The target was a bacterial nucleotidyl transferase, the AbiEii toxin of a type IV toxin–antitoxin system. The site was a surface of helices and neighboring loops, approached by an 89-residue minibinder.

Target sequence: MSYQYEQFDTALRLLNGRLAIDDAPNFNLVVCGGTALVATGLVMRATRDVDIVALADDDGDLIDPAPLPNALERAALEVAEDLGLPEDWLNNGPSSGEGGLFRLGLPDGFAERLSWKRFGEKLTVAFISRIDQVHFKLYAAVDQFGSYHATDLQALDPTDEELLRAVAWSRRHDPSTGYLESVKMFFREFGYERLVERI

Starting binder: GPRLDPAIVRRLERLVEEFIRTDGEEVDLEEVEAVLEELKAEAPEEDRELYREAIDAVRELRRKPTKETVRRVRRDLRAVLEVAKRASQ

Predicted complex (target, then binder):
Amino acid sequence: MSYQYEQFDTALRLLNGRLAIDDAPNFNLVVCGGTALVATGLVMRATRDVDIVALADDDGDLIDPAPLPNALERAALEVAEDLGLPEDWLNNGPSSGEGGLFRLGLPDGFAERLSWKRFGEKLTVAFISRIDQVHFKLYAAVDQFGSYHATDLQALDPTDEELLRAVAWSRRHDPSTGYLESVKMFFREFGYERLVERI
Amino acid sequence: GPRLDPAIVRRLERLVEEFIRTDGEEVDLEEVEAVLEELKAEAPEEDRELYREAIDAVRELRRKPTKETVRRVRRDLRAVLEVAKRASQ
């Protein structure tokens, strides 16, 4: 049982209610990061951010989340005020700006692995799978050496093959020699040295 | 393979530490580039692409300072320093 799951569940249900009051379009959000980890029971840490990596249409086709629709942003700000959350609790940070994950390419089979949950008439949320979390956490842990992303990655208990798949994906994002060396440094430091020769 | 001059590697190390500490804002990027060129000239063949990438990243940061160009330089300098330390041992 997780109090953290109940907190963002409450925020998302309020968001649905606000969208309904506003007579907004329906929204389908694809969520990653700590909220997806908590929602799928993979970690127990507190999180207050809902990190959107993609939007989806009603057919399940993924849509660039940058910029967020105005109706969604307005409703999210009202929820933040009501619950005392930061103004950016609902954000597209993972896919915003240069190097955003959506535009650079999501892992193969990503959409088929999503876990969907309906939060009401106006709001449905998909949580990314454990395997896709491995991809994103590897990329983040290599980028932010010594960060909490390494701990999150280890908590996912990835297999060697899952790590190698994540590396191959991340190298499509960044095919440089510098990135490859950074992955090797990460593997040596965090208990994955056996994989250095395989990449 | 070729052994790098430890004094030049220590100079790189100080510059990299300063770059990381200040997010590139309080380091002489022209000096960083010059040290990288000097190390590249003596580096093992297999390491030269890494040095070239790092030099290119520093040049891009000088031309266009953004969060992404800083991130790229930080990543490449960390990798080059590791490789340089091994090659100077």
């Amino acid at each position: 049982m997780s109090y953290q799951y109940e907190q963002f569940d409450t925020a998302l249900r309020l968001l649905n209610g606000r969208l309904a009051i506003d007579d907004a379009p329906n929204f389908n959000l694809v969520v990653c990061g700590g909220t997806a980890l908590v929602a799928t029971g993979l970690v127990m840490r507190a999180t207050r951010d809902v990190d959107i990596v993609a939007l989806a249409d009603d057919d399940g086709d993924l849509i660039d989340p940058a910029p967020l629709p105005n109706a969604l942003e307005r409703a999210a700000l009202e929820v933040a005020e009501d619950l005392g959350l930061p103004e950016d609790w609902l954000n597209n940070g993972p896919s915003s700006g240069e190097g955003g994950l959506f535009r650079l390419g999501l892992p193969d089979g990503f959409a088929e692995r999503l876990s969907w949950k309906r939060f009401g008439e106006k709001l449905t949320v998909a949580f990314i799978s454990r395997i896709d979390q491995v991809h994103f956490k590897l990329y983040a842990a290599v980028d932010q050496f010594g960060s909490y992303h390494a701990t999150d990655l280890q908590a996912l208990d990835p297999t060697d093959e899952e790590l190698l798949r994540a590396v191959a994906w991340s190298r499509r994002h960044d095919p440089s020699t510098g990135y490859l060396e950074s992955v090797k440094m990460f593997f040596r430091e965090f208990g994955y040295e056996r994989l250095v020769e395989r990449i | 393979g070729p052994r790098l001059d430890p004094a030049i590697v220590r100079r790189l190390e100080r510059l990299v530490e300063e770059f990381i500490r200040t997010d590139g804002e309080e380091v002489d990027l022209e000096e960083v580039e010059a040290v990288l060129e000097e190390l590249k000239a003596e580096a093992p063949e297999e390491d030269r692409e890494l040095y070239r990438e790092a030099i290119d990243a520093v040049r891009e940061l000088r031309r266009k300072p953004t969060k992404e160009t800083v991130r790229r330089v930080r990543r490449d300098l960390r990798a080059v320093l590791e490789v340089a330390k091994r090659a100077s041992q």

The binder's third and fourth helices faced the site, including the target's D143, F145 and the stretch from D174 to E189. All structures and binding outcomes here were computed, not measured. Each variant was built from and compared with the reference, the best design up to that point. Every substitution was in the binder.

## Variant 1: positions 78 and 82

R to W at position 78 was paired with E to T at position 82, both in helix 4. R78 had rested against the target's F145 and M185, and E82 against M185. With these in place, the binder was predicted to bind far worse. No reliable binding arrangement emerged. A rigid indole and a short threonine may have fitted this nonpolar patch less well than long, flexible side chains.

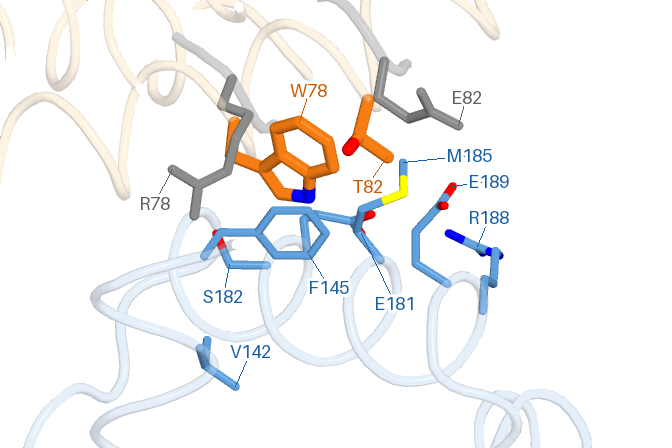
R to W at position 78 and E to T at position 82 near the target's F145 and M185, with old side chains gray, new ones orange and target residues blue. Dashes in these pictures mark polar contacts in a single prediction; the discussion ignores those that don't recur across predictions.

## Variant 2: positions 75 and 86

This variant combined R to N at position 75 with R to Q at position 86, also in helix 4. R75 had formed a salt bridge with the target's D174, hydrogen-bonded to S176 and lain against G178, Y179 and S182. R86 had paired with the target's E181, close to the like-charged R188. The result was a large loss of predicted affinity, and the binder could not be placed with confidence. Neutral amides cannot form salt bridges, which may explain the loss.

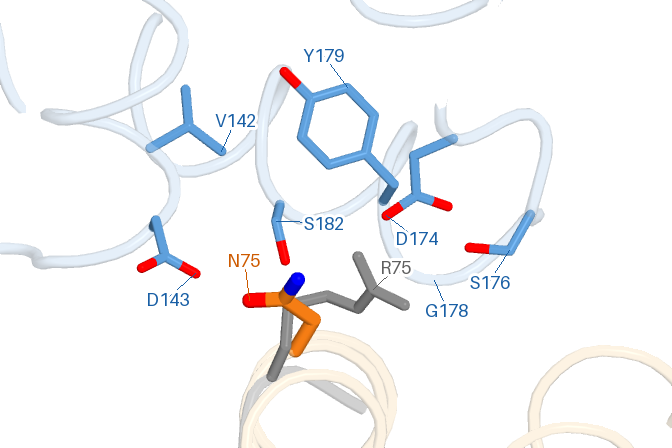
R to N at position 75, with the target's D174, S176, Y179 and S182.

## Variant 3: positions 50 and 75

L to K at position 50 accompanied R to Y at position 75. L50, in helix 3, had nestled against the target's T177 and E181, while R75 had engaged D174 and S176. The binder bearing both was expected to stick far less well than the reference. Its placement was uncertain. Losing the charge at 75 or adding one at a close-fitting leucine position could have been responsible.

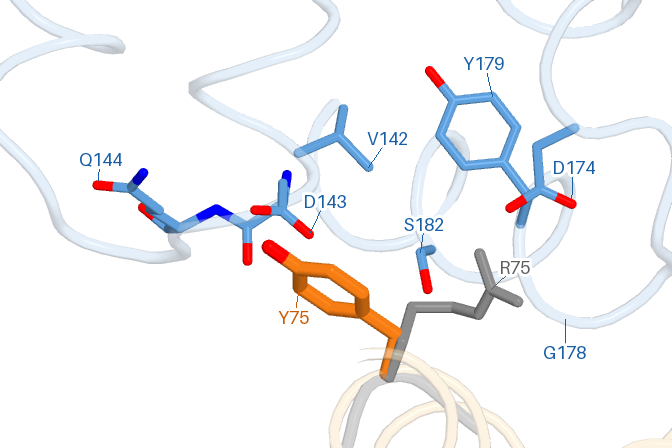
R to Y at position 75, with the variant laid onto the earlier design's pose near the target's D143, D174 and Y179.

## Variant 4: positions 64 and 82

The substitutions were K to R at position 64 and E to Y at position 82. K64, in a loop, had only grazed the target's E98, and E82 had touched M185. With both present, the binder's modelled hold tightened, and this variant became the reference.

Y82 lay across the target's M185, R188 and E189 and hydrogen-bonded to E189. The binder's R86 now leaned on the target's R188 and no longer paired with E181. Since R64 made no lasting contact, tyrosine was the likelier contributor, though it was not tested alone. Its ring can cover methionine, and its hydroxyl suits a carboxylate that glutamate would repel.

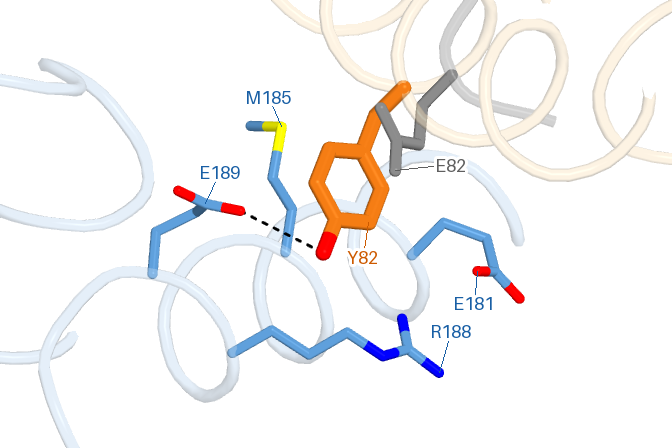
E to Y at position 82, with the target's M185, R188 and E189.

## Variant 5: positions 75 and 86

R to L at position 75 came with R to I at position 86. R75 had bridged to the target's D174 and bonded to S176, and R86 had leaned on R188. The bottom line was much poorer predicted binding.

L75 only brushed the target's V142, D143, D174 and S182, and I86 made no lasting contact. The binder's R71 and R72 paired with D174, and R64 with E98, but Y82 lost its hydrogen bond and L50 left E181. Nearby arginines apparently could not make up for the ones removed.

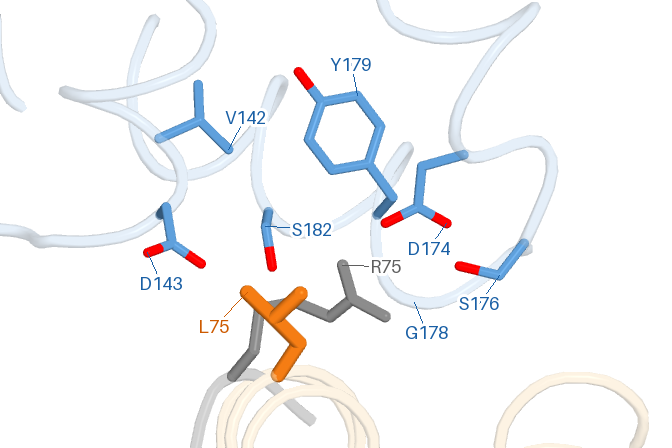
R to L at position 75, with the target's V142, D143, D174 and S182.

## Variant 6: positions 75 and 82

R to Q at position 75 was combined with Y to F at position 82. R75 had bonded to the target's D174 and S176, and Y82 to E189. Computed binding worsened sharply, and no dependable complex was found. Glutamine lacks arginine's charge and phenylalanine lacks tyrosine's hydroxyl, so links to acidic target residues were probably lost at both positions.

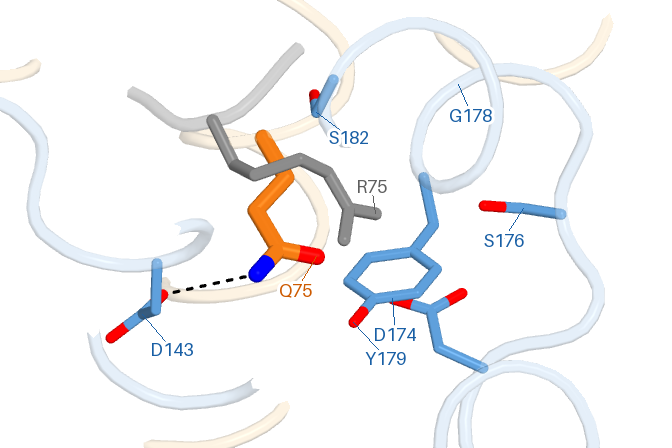
R to Q at position 75, with the target's D174, S176 and Y179.

## Variant 7: positions 53 and 79

This variant carried E to R at position 53 and A to S at position 79. E53, in helix 3, had sat against the target's S176 and T177, hydrogen-bonding to T177 and to the backbone of T177 and G178. A79 had lightly touched G178, E181 and S182. With these in place, the binder was predicted to bind far worse. The modelling settled on no clear pose. A carboxylate can accept hydrogen bonds from backbone NH groups at the start of a helix, a role arginine probably could not fill.

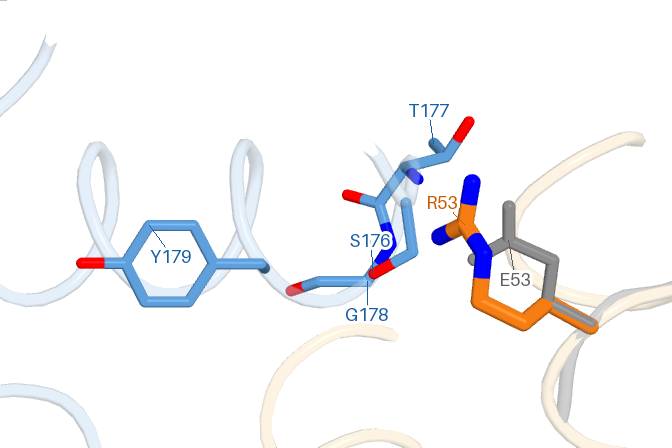
E to R at position 53, with the variant laid onto the earlier design's pose near the target's S176, T177 and G178.

## Variant 8: positions 49 and 75

E to K at position 49, in helix 3, joined R to K at position 75. E49 had rested on the target's T177, and R75 had spanned D174, S176, G178, Y179 and S182. Predicted affinity showed a large loss.

K75 kept the bonds to D174 and S176 but not the close fit against the other residues. K49 only skimmed T177, and Y82 stopped resting against E189. Arginine's broad, flat guanidinium may have mattered beyond its charge, although the charge reversal at 49 could also have been costly.

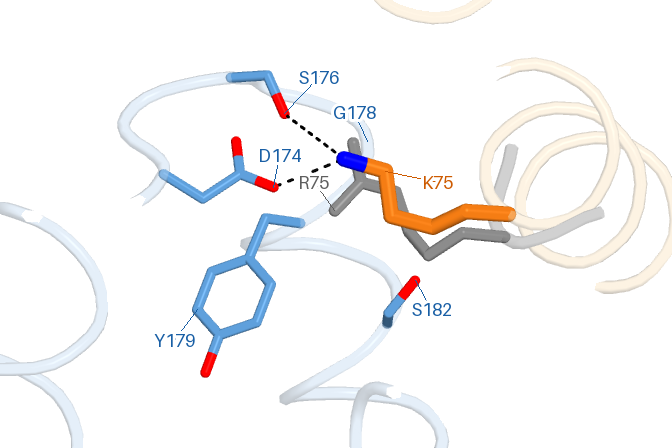
R to K at position 75, with the target's D174, S176, Y179 and S182.

## Variant 9: positions 49 and 61

E to Q at position 49 was paired with L to F at position 61, both in helix 3. E49 had touched the target's T177, while L61 had no persistent target contact. The binder bearing them was predicted to stick better than the reference, which it replaced.

Q49 still rested on T177, and F61 stayed out of contact. The binder's E68 and R75 stopped pressing against the target's E98 and G178, respectively. These contacts did not explain the gain, though shedding a negative charge near an acidic site may have helped.

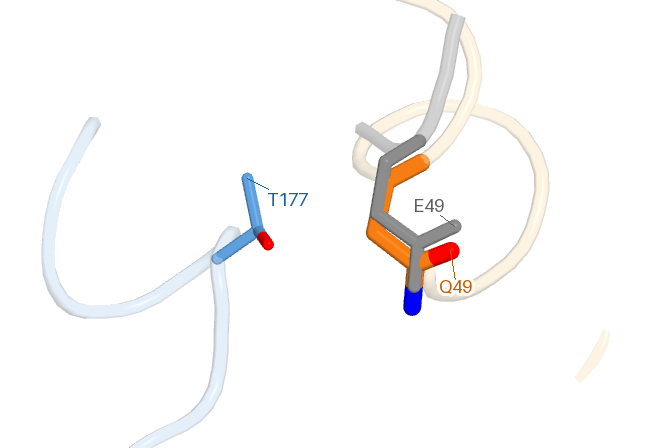
E to Q at position 49, with the target's T177.

## Variant 10: positions 50 and 53

The substitutions were L to A at position 50 and E to I at position 53. L50 had fitted against the target's T177 and E181, and E53 had hydrogen-bonded to T177 and G178. With both present, the modelled hold loosened greatly.

The binder shifted, bringing A50 to the target's M185 and I53 to E181. R75 lost its bond to S176, and Y82 left M185. The binder's D47 and E68 approached the like-charged E189 and D174, respectively. The original pair had probably kept helix 3 in register.

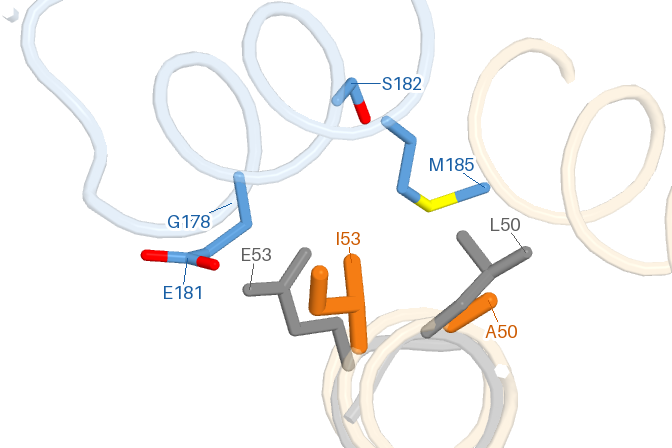
L to A at position 50 and E to I at position 53, with the old binder laid onto the new pose near the target's E181 and M185.

## Variant 11: positions 75 and 79

R to N at position 75 came with A to V at position 79. R75 had bonded to the target's D174 and S176, and A79 had grazed G178, E181 and S182. On balance, predicted binding was far poorer.

N75 made only glancing contacts, while V79 pressed against E181, S182 and M185. The binder's R64, T66 and E68 gained contacts with the target's E98, but Y82 lost R188 and E189. Asparagine was probably too short to replace arginine, and valine may have nudged helix 4 aside.

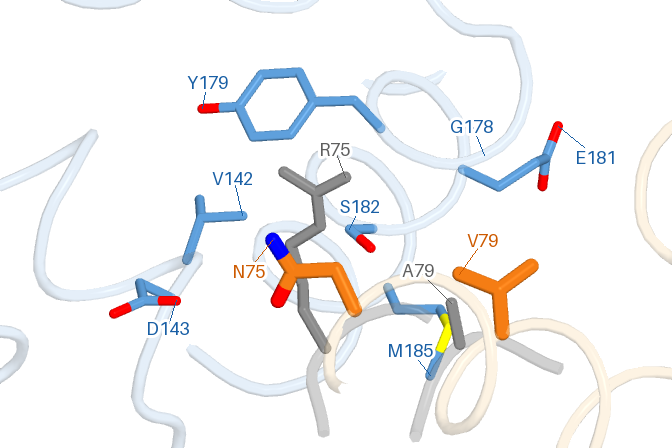
R to N at position 75 and A to V at position 79, with the target's Y179, E181, S182 and M185.

## Variant 12: positions 75 and 76

R to I at position 75 accompanied D to T at position 76. R75 had paired with the target's D174, while D76 had just brushed G178. Computed binding with this pair worsened greatly.

I75 lay against Y179 and its backbone hydrogen-bonded to S182, but the links to D174 and S176 were gone. T76 made no lasting contact, and Y82 lost its bond to E189. New contacts with the target's E98 and Y139 did not compensate, suggesting that nonpolar bulk at 75 was not enough.

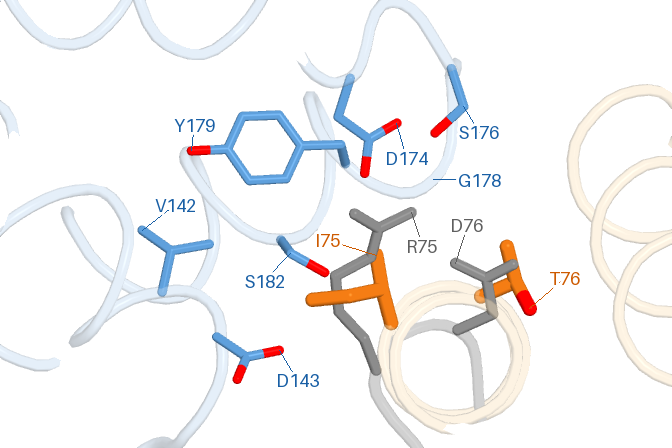
R to I at position 75 and D to T at position 76, with the target's D174, G178, Y179 and S182.

## Variant 13: positions 72 and 86

This variant combined R to K at position 72 with R to A at position 86. R72 had lightly touched the target's D174, and R86 had leaned on R188 despite their like charges. With these in place, the binder was expected to bind far worse, and no trustworthy pose was found. The old contacts did not readily explain so large a loss, though R86's surface contact may have outweighed the repulsion.

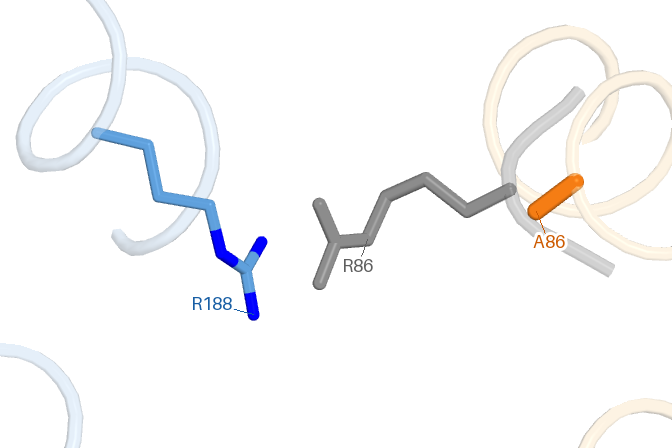
R to A at position 86, with the target's R188.

## Variant 14: positions 70 and 73

V to T at position 70 was paired with V to A at position 73, both in helix 4. Neither valine had made lasting contact with the target. Predicted affinity showed a gain, and this variant became the reference.

Neither new residue engaged the target, although the binder's E68 again rested against the target's E98. The contacts offered no clear explanation. Alanine favors helices more than valine does, so an effect on the binder's own fold was possible.

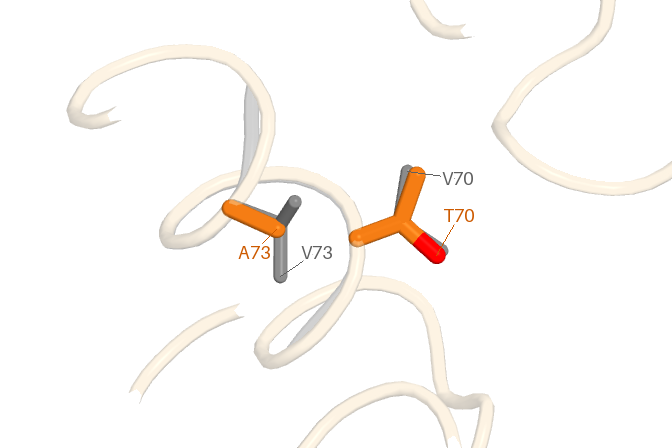
V to T at position 70 and V to A at position 73, with no target residue close enough to be drawn.

## Variant 15: positions 75 and 82

R to L at position 75 came with Y to F at position 82. R75 had bonded to the target's D174 and S176, and Y82 to E189. The binder bearing both was predicted to stick far less well than the reference. It found no dependable placement, probably because purely nonpolar side chains could not replace those polar bonds.

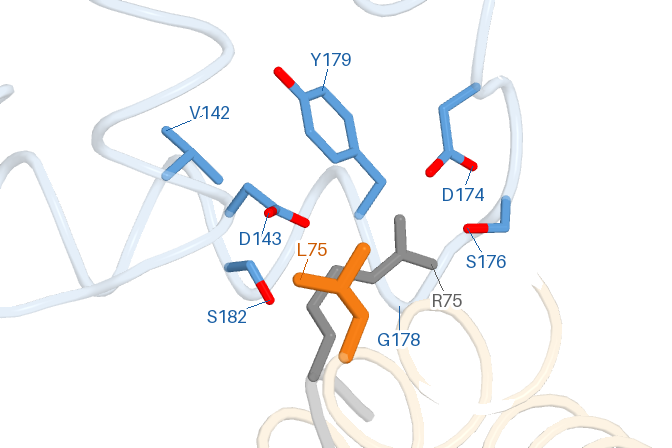
R to L at position 75, with the target's D174, S176, Y179 and S182.

## The resulting design

The best design was variant 14, with a confidently modelled interface and far better predicted binding than the start. It carried E to Q at position 49, L to F at 61, K to R at 64, V to T at 70, V to A at 73 and E to Y at 82.

Final binder: GPRLDPAIVRRLERLVEEFIRTDGEEVDLEEVEAVLEELKAEAPEEDRQLYREAIDAVREFRRRPTKETTRRARRDLRAVLYVAKRASQ

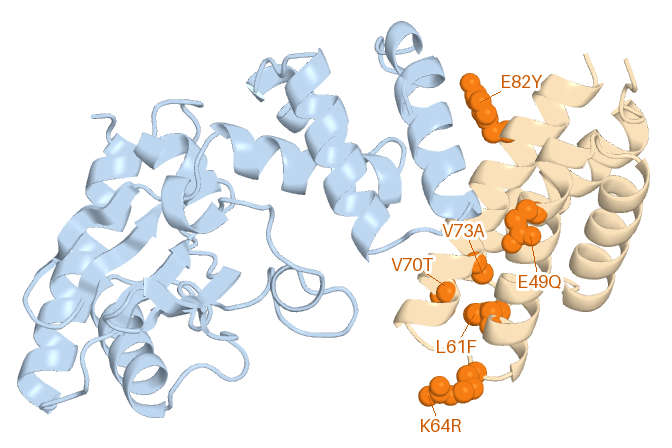
The whole final complex, with the target pale blue, the binder pale orange and side chains that differ from the start as orange spheres.

## What the predictions favored

The predictions favored arginine at binder position 75, long and charged enough to bond to the target's D174 and S176 while lying against Y179 and S182. Every variant that replaced it fared far worse, even with lysine. The binder's R71 and R72 added salt bridges to the acidic D143 and D174. Around the target's M185, the favored residues were R78, which also covered F145, and Y82, with a ring for the surface and a hydroxyl for E189. In helix 3, they were a nonpolar L50 against T177 and E181, and an E53 able to hydrogen-bond to the backbone of T177 and G178.

The predictions argued against replacing these anchors, enlarging A79, removing R86 or placing lysine at 49, where neutral glutamine was accommodated. Because substitutions always came in pairs, each preference for a single position remained an inference.